The target is a DUF982 domain-containing protein from Rhizobium.

Target sequence: MSKYLWNRSVTVVTGENSHHVTINNTEQALKFLLREWPTGKADRVHAMAKKTLISTYHSQGSVDEACDAFLAAAVSAGIVVRD

Starting binder sequence: PSNKELRSIYEVLKEAYLSLFKELGDKVSEKDTKEFRRNFGEFSKLVKKGVKTEKERRRAGEKLNKIVAFILKLSDADVEKAARQ

Backbone model:
């Protein structure tokens, strides 16, 4: 299983027009956390997600940890799209 | 990782560093910051030239681990600041 590809995808809403973005790897997730996170919602869970995702660029990082950390932050921010 | 993957890693880590350092740069030592900038510069050169040998690949990995370790110090400060709120 690829270290950079998640076993699942997370679809989140972004921007004032509710655009959907599908995240399926660690690079996409980190870019979203850095570029597109809702300004008033940068809390502890957001900071932990950035830390965990950055840590996966070490040789000891975990893809499963990255996916779980991003999902937790997105749920906390209320931006996960469920159907 | 391929040379394309290394360049992508370089770009996202640069963005992470710039974002975190703006708010939290005063939470890390000037010595550590200087060392990071040296290691990041060396990593940048390797990635932009393209890694061709096993020696170059190993050196790029060594520099990557060092720059990630520093960015994680910034991330630790980020988490601490968020937890105090």
């Amino acid at each position: 299983m690829s270290k950079y590809l998640w076993n699942r995808s997370v679809t989140v809403v972004t921007g004032e027009n509710s655009h959907h973005v599908t995240i399926n790897n660690t690079e996409q997730a980190l870019k979203f956390l850095l570029r597109e996170w809702p300004t008033g919602k940068a809390d502890r869970v957001h900071a932990m997600a950035k830390k965990t995702l950055i840590s996966t660029y070490h040789s000891q990082g975990s893809v499963d940890e990255a996916c779980d950390a991003f999902l937790a932050a997105a749920v906390s921010a209320g931006i996960v799209v469920r159907d | 990782p391929s040379n394309k993957e290394l360049r992508s890693i370089y770009e996202v880590l640069k963005e992470a560093y710039l974002s975190l350092f703006k708010e939290l740069g005063d939470k890390v030592s000037e010595k550590d910051t200087k060392e990071f900038r040296r290691n990041f510069g060396e990593f940048s050169k390797l990635v932009k030239k393209g890694v061709k040998t096993e020696k170059e690949r190993r050196r790029a990995g060594e520099k990557l681990n060092k720059i990630v370790a520093f960015i994680l110090k910034l991330s630790d400060a980020d988490v601490e600041k968020a937890a105090r709120q």

All structures and changes in binding described here are computational predictions, not measurements.

## Round 1: positions 5 and 9

The binder's first helix receives E to D at position 5 and I to A at position 9. For this pair, predicted binding to the target is higher than for the starting design. Binder E5 has no stable contact, whereas the shorter D5 lies against target S2, K3 and Y4 and hydrogen bonds to S2 and the K3 backbone. Binder A9 touches target Y57, as I9 does. The new hydrogen bonds are a plausible source of the gain, although neither substitution is tested alone. This variant becomes the template, the design on which further substitutions are made.

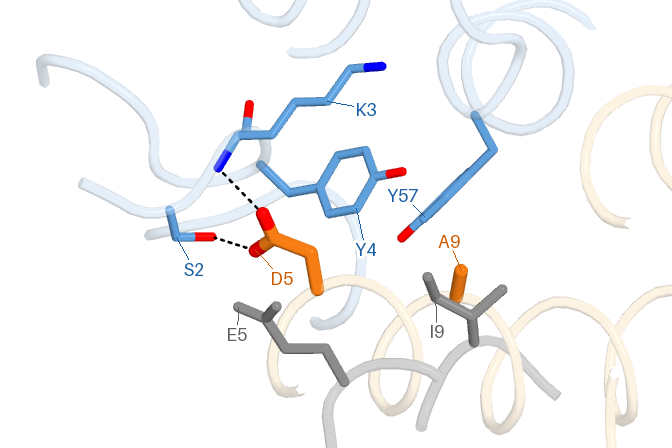
E to D at position 5 and I to A at position 9 near target S2, K3, Y4 and Y57, with old side chains in gray, new ones in orange and target residues in blue. These views use one predicted model apiece and draw its polar contacts as dashes; only those that persist from model to model count as bonds in the text.

## Round 2: positions 8 and 68

The variant with S to N at position 8 and V to A at position 68 is predicted to bind less avidly than the template. Binder N8 still touches target E27 but lacks the hydrogen bond made by S8. In helix 3, binder A68 keeps target Y57 and meets H58, but no longer reaches I54. Binder D5 also loses its hydrogen bonds. Either the polar or the nonpolar losses could be responsible, and neither substitution is kept.

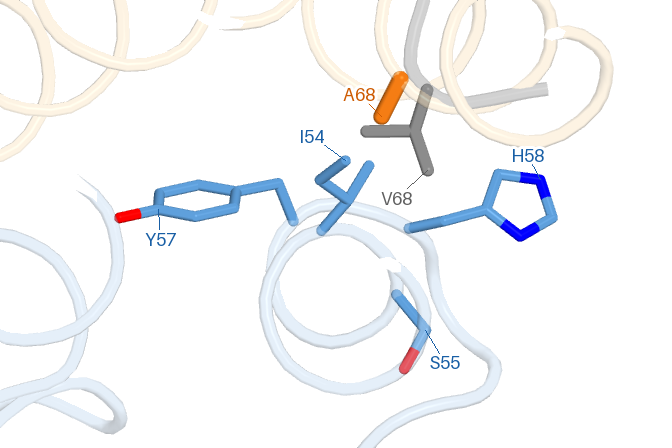
V to A at position 68, with target I54, S55, Y57 and H58.

## Round 3: positions 79, 82 and 83

Checked in silico, V to I at position 79, A to L at position 82 and A to E at position 83 together look like a downgrade. Binder I79 retains target A47, M48 and K51, L82 stays against target R44, and E83 turns a marginal contact with R44 into a salt bridge. These local contacts do not explain the decline. It may relate to distant binder D5, which trades its hydrogen bonds for a salt bridge with target K3. The template is unchanged.

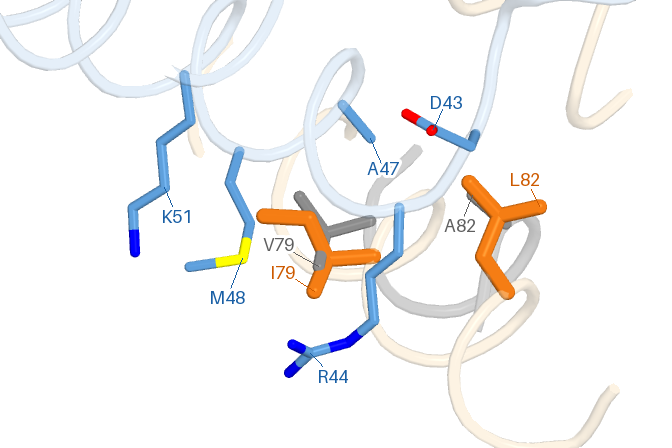
V to I at position 79 and A to L at position 82, with target R44, A47, M48 and K51.

## Round 4: positions 9, 76 and 79

For A to L at position 9, D to K at position 76 and V to I at position 79, computed binding is lower. Binder L9 and I79 keep the partners of the residues they replace. Binder D76, however, forms a salt bridge with target K51, which K76 only grazes. Replacing an attractive charge pair with two lysines is a likely cost, though it is not isolated here, and binder D5 again loses its hydrogen bonds. All three substitutions are dropped.

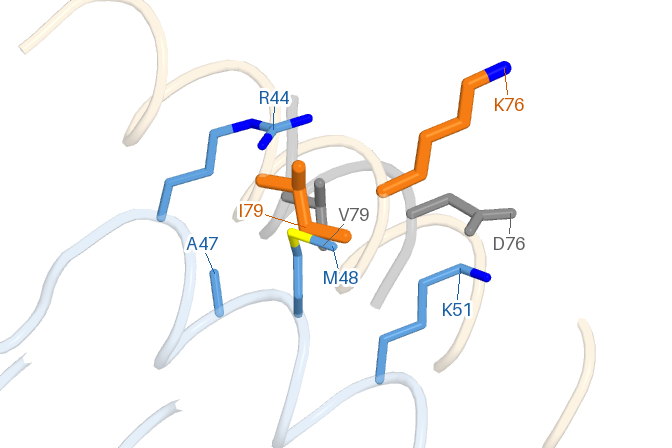
V to I at position 79 and D to K at position 76, with target R44, A47, M48 and K51.

## Round 5: position 15

The variant with E to L at position 15 is expected to bind about as well as the template. Binder E15 rests on target L34 and R35 and forms a salt bridge with the latter. Leucine cannot pair with that charge, but it touches both residues and adds target K31. The extra packing may offset the lost salt bridge. The template keeps E15.

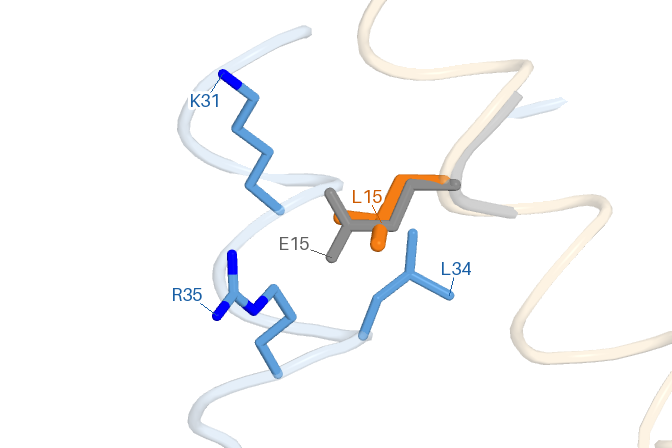
E to L at position 15, with target K31, L34 and R35.

## Round 6: positions 16, 72 and 79

Evaluated computationally, A to W at position 16, L to W at position 72 and V to Y at position 79 amount to a severe downgrade. In the template, binder A16 sits against target L34 and I54, L72 against target K51, I54 and S55, and V79 against target A47, M48 and K51. The variant cannot be placed reliably on the target, so its contacts are unknown. Three large aromatic rings may be more than these closely fitted helices can accommodate. None is retained.

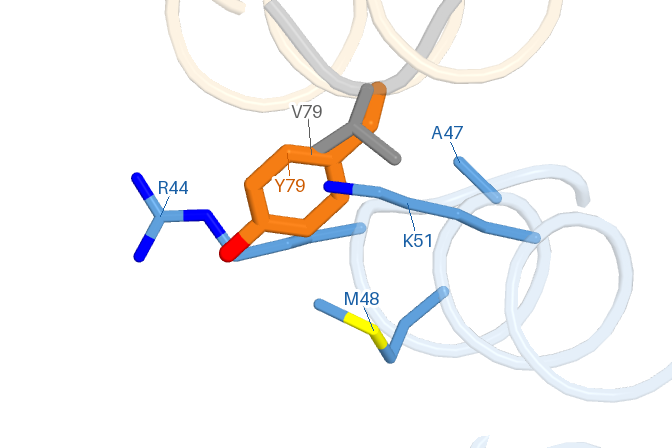
V to Y at position 79, with target R44, A47, M48 and K51.

## Round 7: position 75

For S to R at position 75, predicted binding is much lower. The small, neutral binder S75 lies against target K51. Arginine keeps that contact but brings a positive charge near target K50, and the hydrogen bonds of binder D5 disappear as well. Repulsion from this lysine-rich stretch, perhaps compounded by bulk, is a reasonable explanation. The template keeps S75.

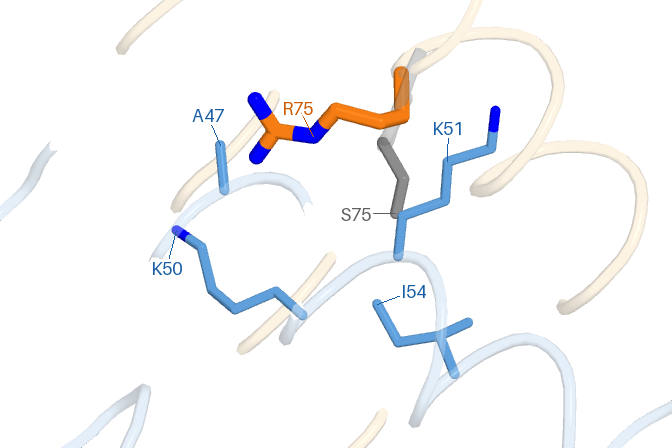
S to R at position 75, with target A47, K50, K51 and I54.

## Round 8: position 16

The variant with A to Y at position 16 is predicted to bind far less avidly than the template. Binder Y16 touches target L34 and I54, as alanine does, and extends to K50. Elsewhere, binder L13 shifts from target Y57 to I54, and binder I71 loses its contact with I54. The ring appears to disturb the surrounding fit, suggesting that this site has room for only a small side chain. A16 stays.

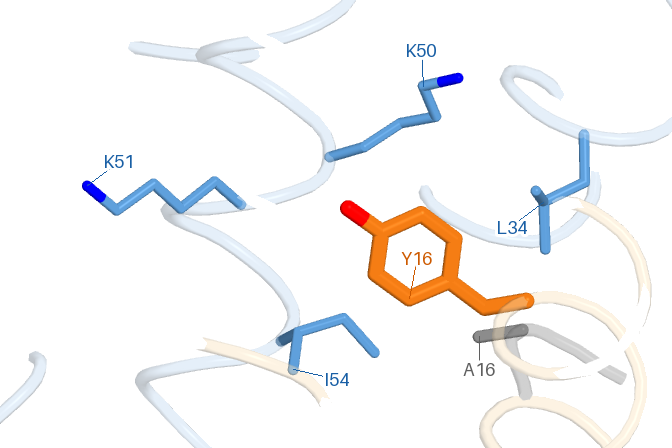
A to Y at position 16, with target L34, K50, K51 and I54.

## Round 9: positions 1, 11 and 19

Checked in silico, P to D at position 1, E to R at position 11 and S to V at position 19 look like an upgrade. Binder E11 scarcely meets the similarly charged target E27, whereas R11 lies against it and forms a salt bridge, despite the nearby positive charge of target K31. Binder V19 makes a nonpolar contact with target L34, which serine only brushes. Position 1 has no stable contact before or after, and binder E15 loses its packing against target L34 and R35. Both the new charge pair and the valine may contribute. All three substitutions enter the template.

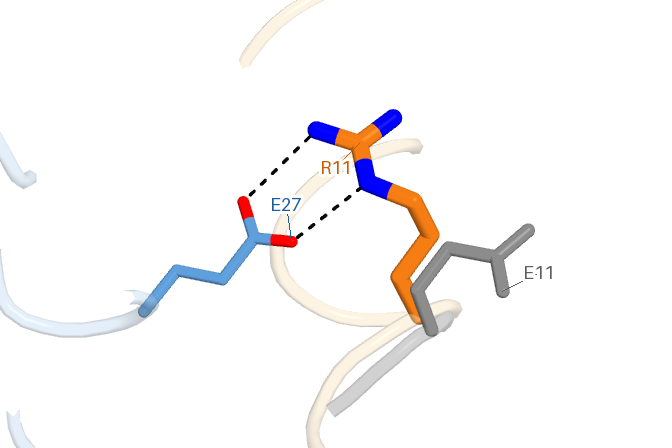
E to R at position 11, with target E27.

## Round 10: positions 9, 12 and 65

For A to Y at position 9, V to R at position 12 and N to H at position 65, modelled binding is much lower. In the template, binder A9 and V12 both touch target Y57, and V12 also meets target E27 and L30. Binder N65 rests on target H58 and hydrogen bonds to S59. The variant yields no dependable bound structure. A long, charged side chain in the largely nonpolar site of V12 could be disruptive, but the other two substitutions may also matter. The template stands.

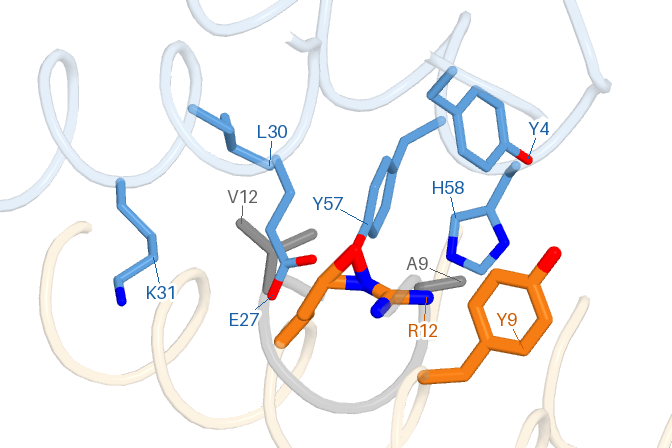
V to R at position 12 and A to Y at position 9, with target Y4, E27, L30, K31, Y57 and H58.

## Round 11: positions 16, 20 and 85

The variant with A to L at position 16, L to R at position 20 and Q to K at position 85 is expected to bind far less avidly. Its placement is too uncertain to assign contacts. In the template, binder A16 fits against target L34 and I54, while L20 only skims target K50 and I54, and Q85 skims target A42. Crowding at position 16 would agree with round 8, and binder R20 might also repel target K50. The variant is discarded.

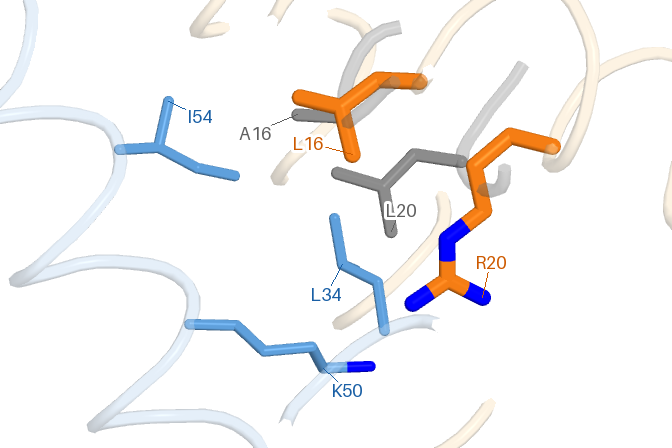
A to L at position 16 and L to R at position 20, with target L34, K50 and I54.

## Round 12: position 69

In the computed comparison, A to E at position 69 looks like an improvement. Binder A69 makes no lasting contact, whereas the longer E69 reaches target H58, lies against it and forms a hydrogen bond. Binder V68 also gains H58, although D5 no longer packs against target K3, nor L72 against target K51. A carboxylate can accept a hydrogen bond from histidine, which probably underlies the gain. E69 joins the template.

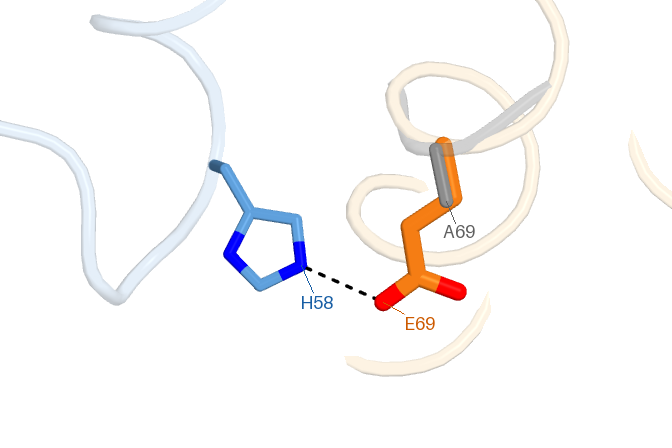
A to E at position 69, with target H58.

## Round 13: positions 11 and 68

For R to N at position 11 and V to L at position 68, predicted binding is lower. The short, neutral binder N11 loses the salt bridge to target E27 and makes only glancing contact with E27 and K31. Binder L68 meets the same target residues as valine: I54, Y57 and H58. Binder L13, however, loses target Y57, and N65 no longer rests on target H58. The missing charge pair, crowding by leucine, or both may account for the result. Neither substitution is adopted.

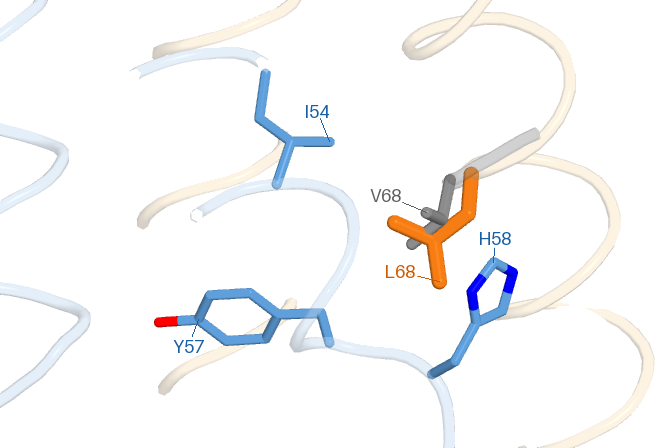
V to L at position 68, with target I54, Y57 and H58.

## Round 14: positions 16, 68 and 78

The variant with A to N at position 16, V to I at position 68 and D to N at position 78 is predicted to bind far less avidly. No reliable complex emerges, so any explanation rests on the template. Binder N16 would put a larger, polar group against target L34 and I54, I68 would add bulk beside target I54, Y57 and H58, and N78 would lack the charge that pairs D78 with target K50. These effects cannot be separated, and the template is unchanged.

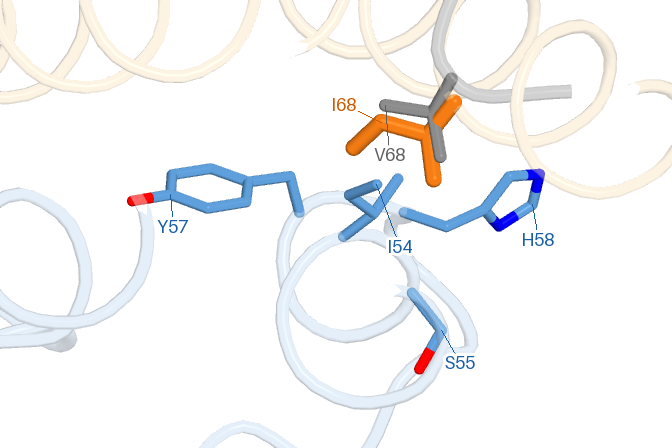
V to I at position 68, with the variant overlaid on the template's pose, beside target I54, S55, Y57 and H58.

## Round 15: position 64

Checked in silico, L to K at position 64 appears to make little difference. Binder L64 is only marginally in contact with target Y57. K64 hydrogen bonds to the Y57 backbone but sits near the like charge of target K3, which in turn gains a salt bridge with binder D1. The favorable and unfavorable changes may roughly cancel. The template keeps L64.

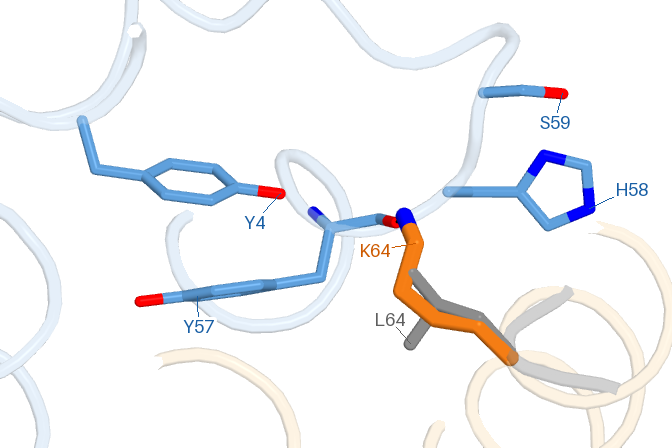
L to K at position 64, with target Y4, Y57, H58 and S59.

## Round 16: positions 68 and 69

For V to L at position 68 and E to D at position 69, computed binding is lower. Binder D69 keeps the negative charge but, one methylene shorter, hardly reaches target H58 and loses the hydrogen bond. Binder L68 retains target I54, Y57 and H58, yet binder L13 loses Y57, as it does in round 13. Insufficient reach at position 69 is a plausible cause, and leucine at position 68 may add to it. Both are set aside.

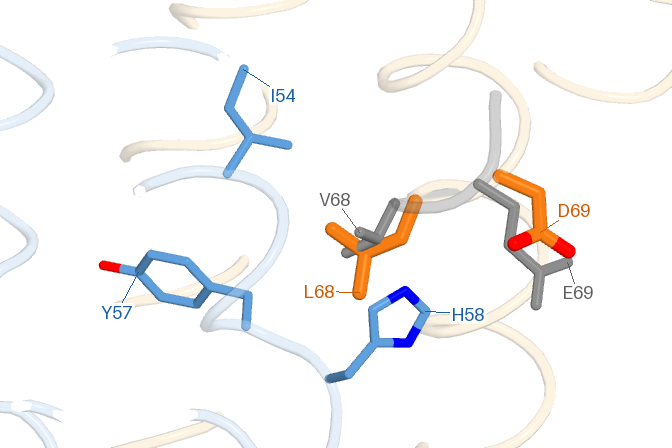
V to L at position 68 and E to D at position 69, with target I54, Y57 and H58.

## Round 17: positions 11 and 78

The variant with R to Q at position 11 and D to I at position 78 is expected to bind less avidly than the template. Two salt bridges disappear: binder R11 with target E27, and binder D78 with target K50. Q11 finds no stable partner, I78 only brushes target A47, and binder D5 loses its hydrogen bonds. The result suggests that charge pairing matters, without showing which pair matters more. R11 and D78 remain.

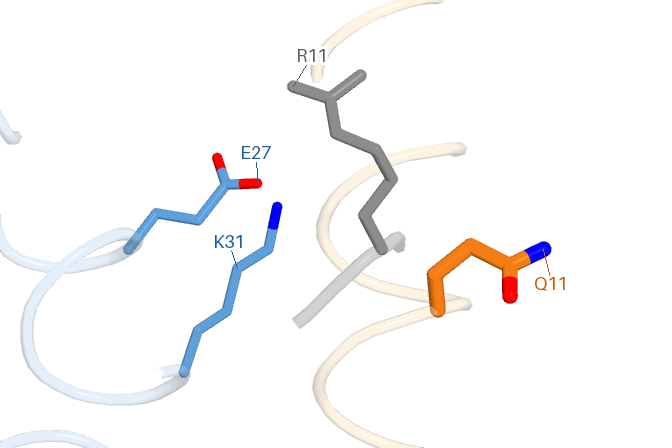
R to Q at position 11, with target E27 and K31.

## Round 18: positions 5 and 69

Evaluated computationally, D to L at position 5 and E to R at position 69 look like a downgrade. The leucine side chain cannot reproduce the hydrogen bonds from binder D5 to target S2 and the K3 backbone, and it merely grazes target M1. Binder R69 still hydrogen bonds to target H58 but no longer lies against it, and binder N65 loses a hydrogen bond to target S59. A looser hold on either target loop could explain the decline. Neither substitution is kept.

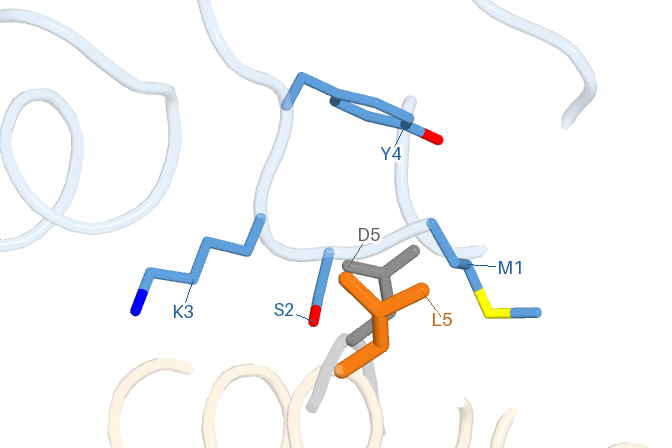
D to L at position 5, with target M1, S2, K3 and Y4.

## The resulting design

The best design is the template established in round 12: DSNKDLRSAYRVLKEAYLVLFKELGDKVSEKDTKEFRRNFGEFSKLVKKGVKTEKERRRAGEKLNKIVEFILKLSDADVEKAARQ

It differs from the start by binder D1, D5, A9, R11, V19 and E69. Its predicted binding is far stronger than that of the starting design, and its interface is modelled with confidence.

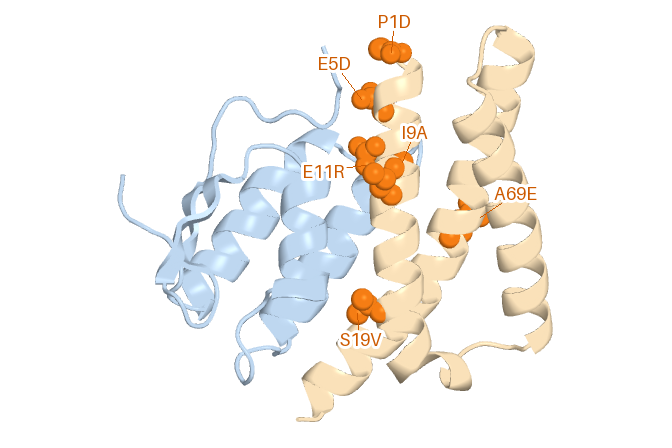
The whole final complex, with the target in pale blue, the binder in pale orange and the side chains that differ from the start as orange spheres.

## What the target wants from a binder

The predictions favor a compact nonpolar core on helices 1 and 3. Binder A9, V12, L13, A16, V19, V68, I71 and L72 cover target L30, L34, I54 and Y57, while binder V79 and A82 extend the contact to target A47, M48 and R44. Position 16 appears to need a small side chain: every variant that enlarges it fares far worse, although only tyrosine is tested alone. Valine remains the preferred residue at position 68, where alternatives are tried only in combinations.

Around this core, the predictions favor complementary charges, with binder R11 facing target E27, and binder D76 and D78 facing target K51 and K50. They also favor hydrogen-bonding groups of suitable length: binder D5 for the target's N-terminal loop, S8 for target E27, N65 for target S59 and E69 for target H58. Of these, only E69 has a benefit shown in isolation. Position 15 accepts glutamate or leucine about equally.

The features to avoid, on these predictions, are bulk at position 16, positive charge near target K50 and K51, and probably large or charged side chains elsewhere in the core. An added contact is not sufficient in itself, particularly when existing packing or hydrogen bonds are lost in exchange.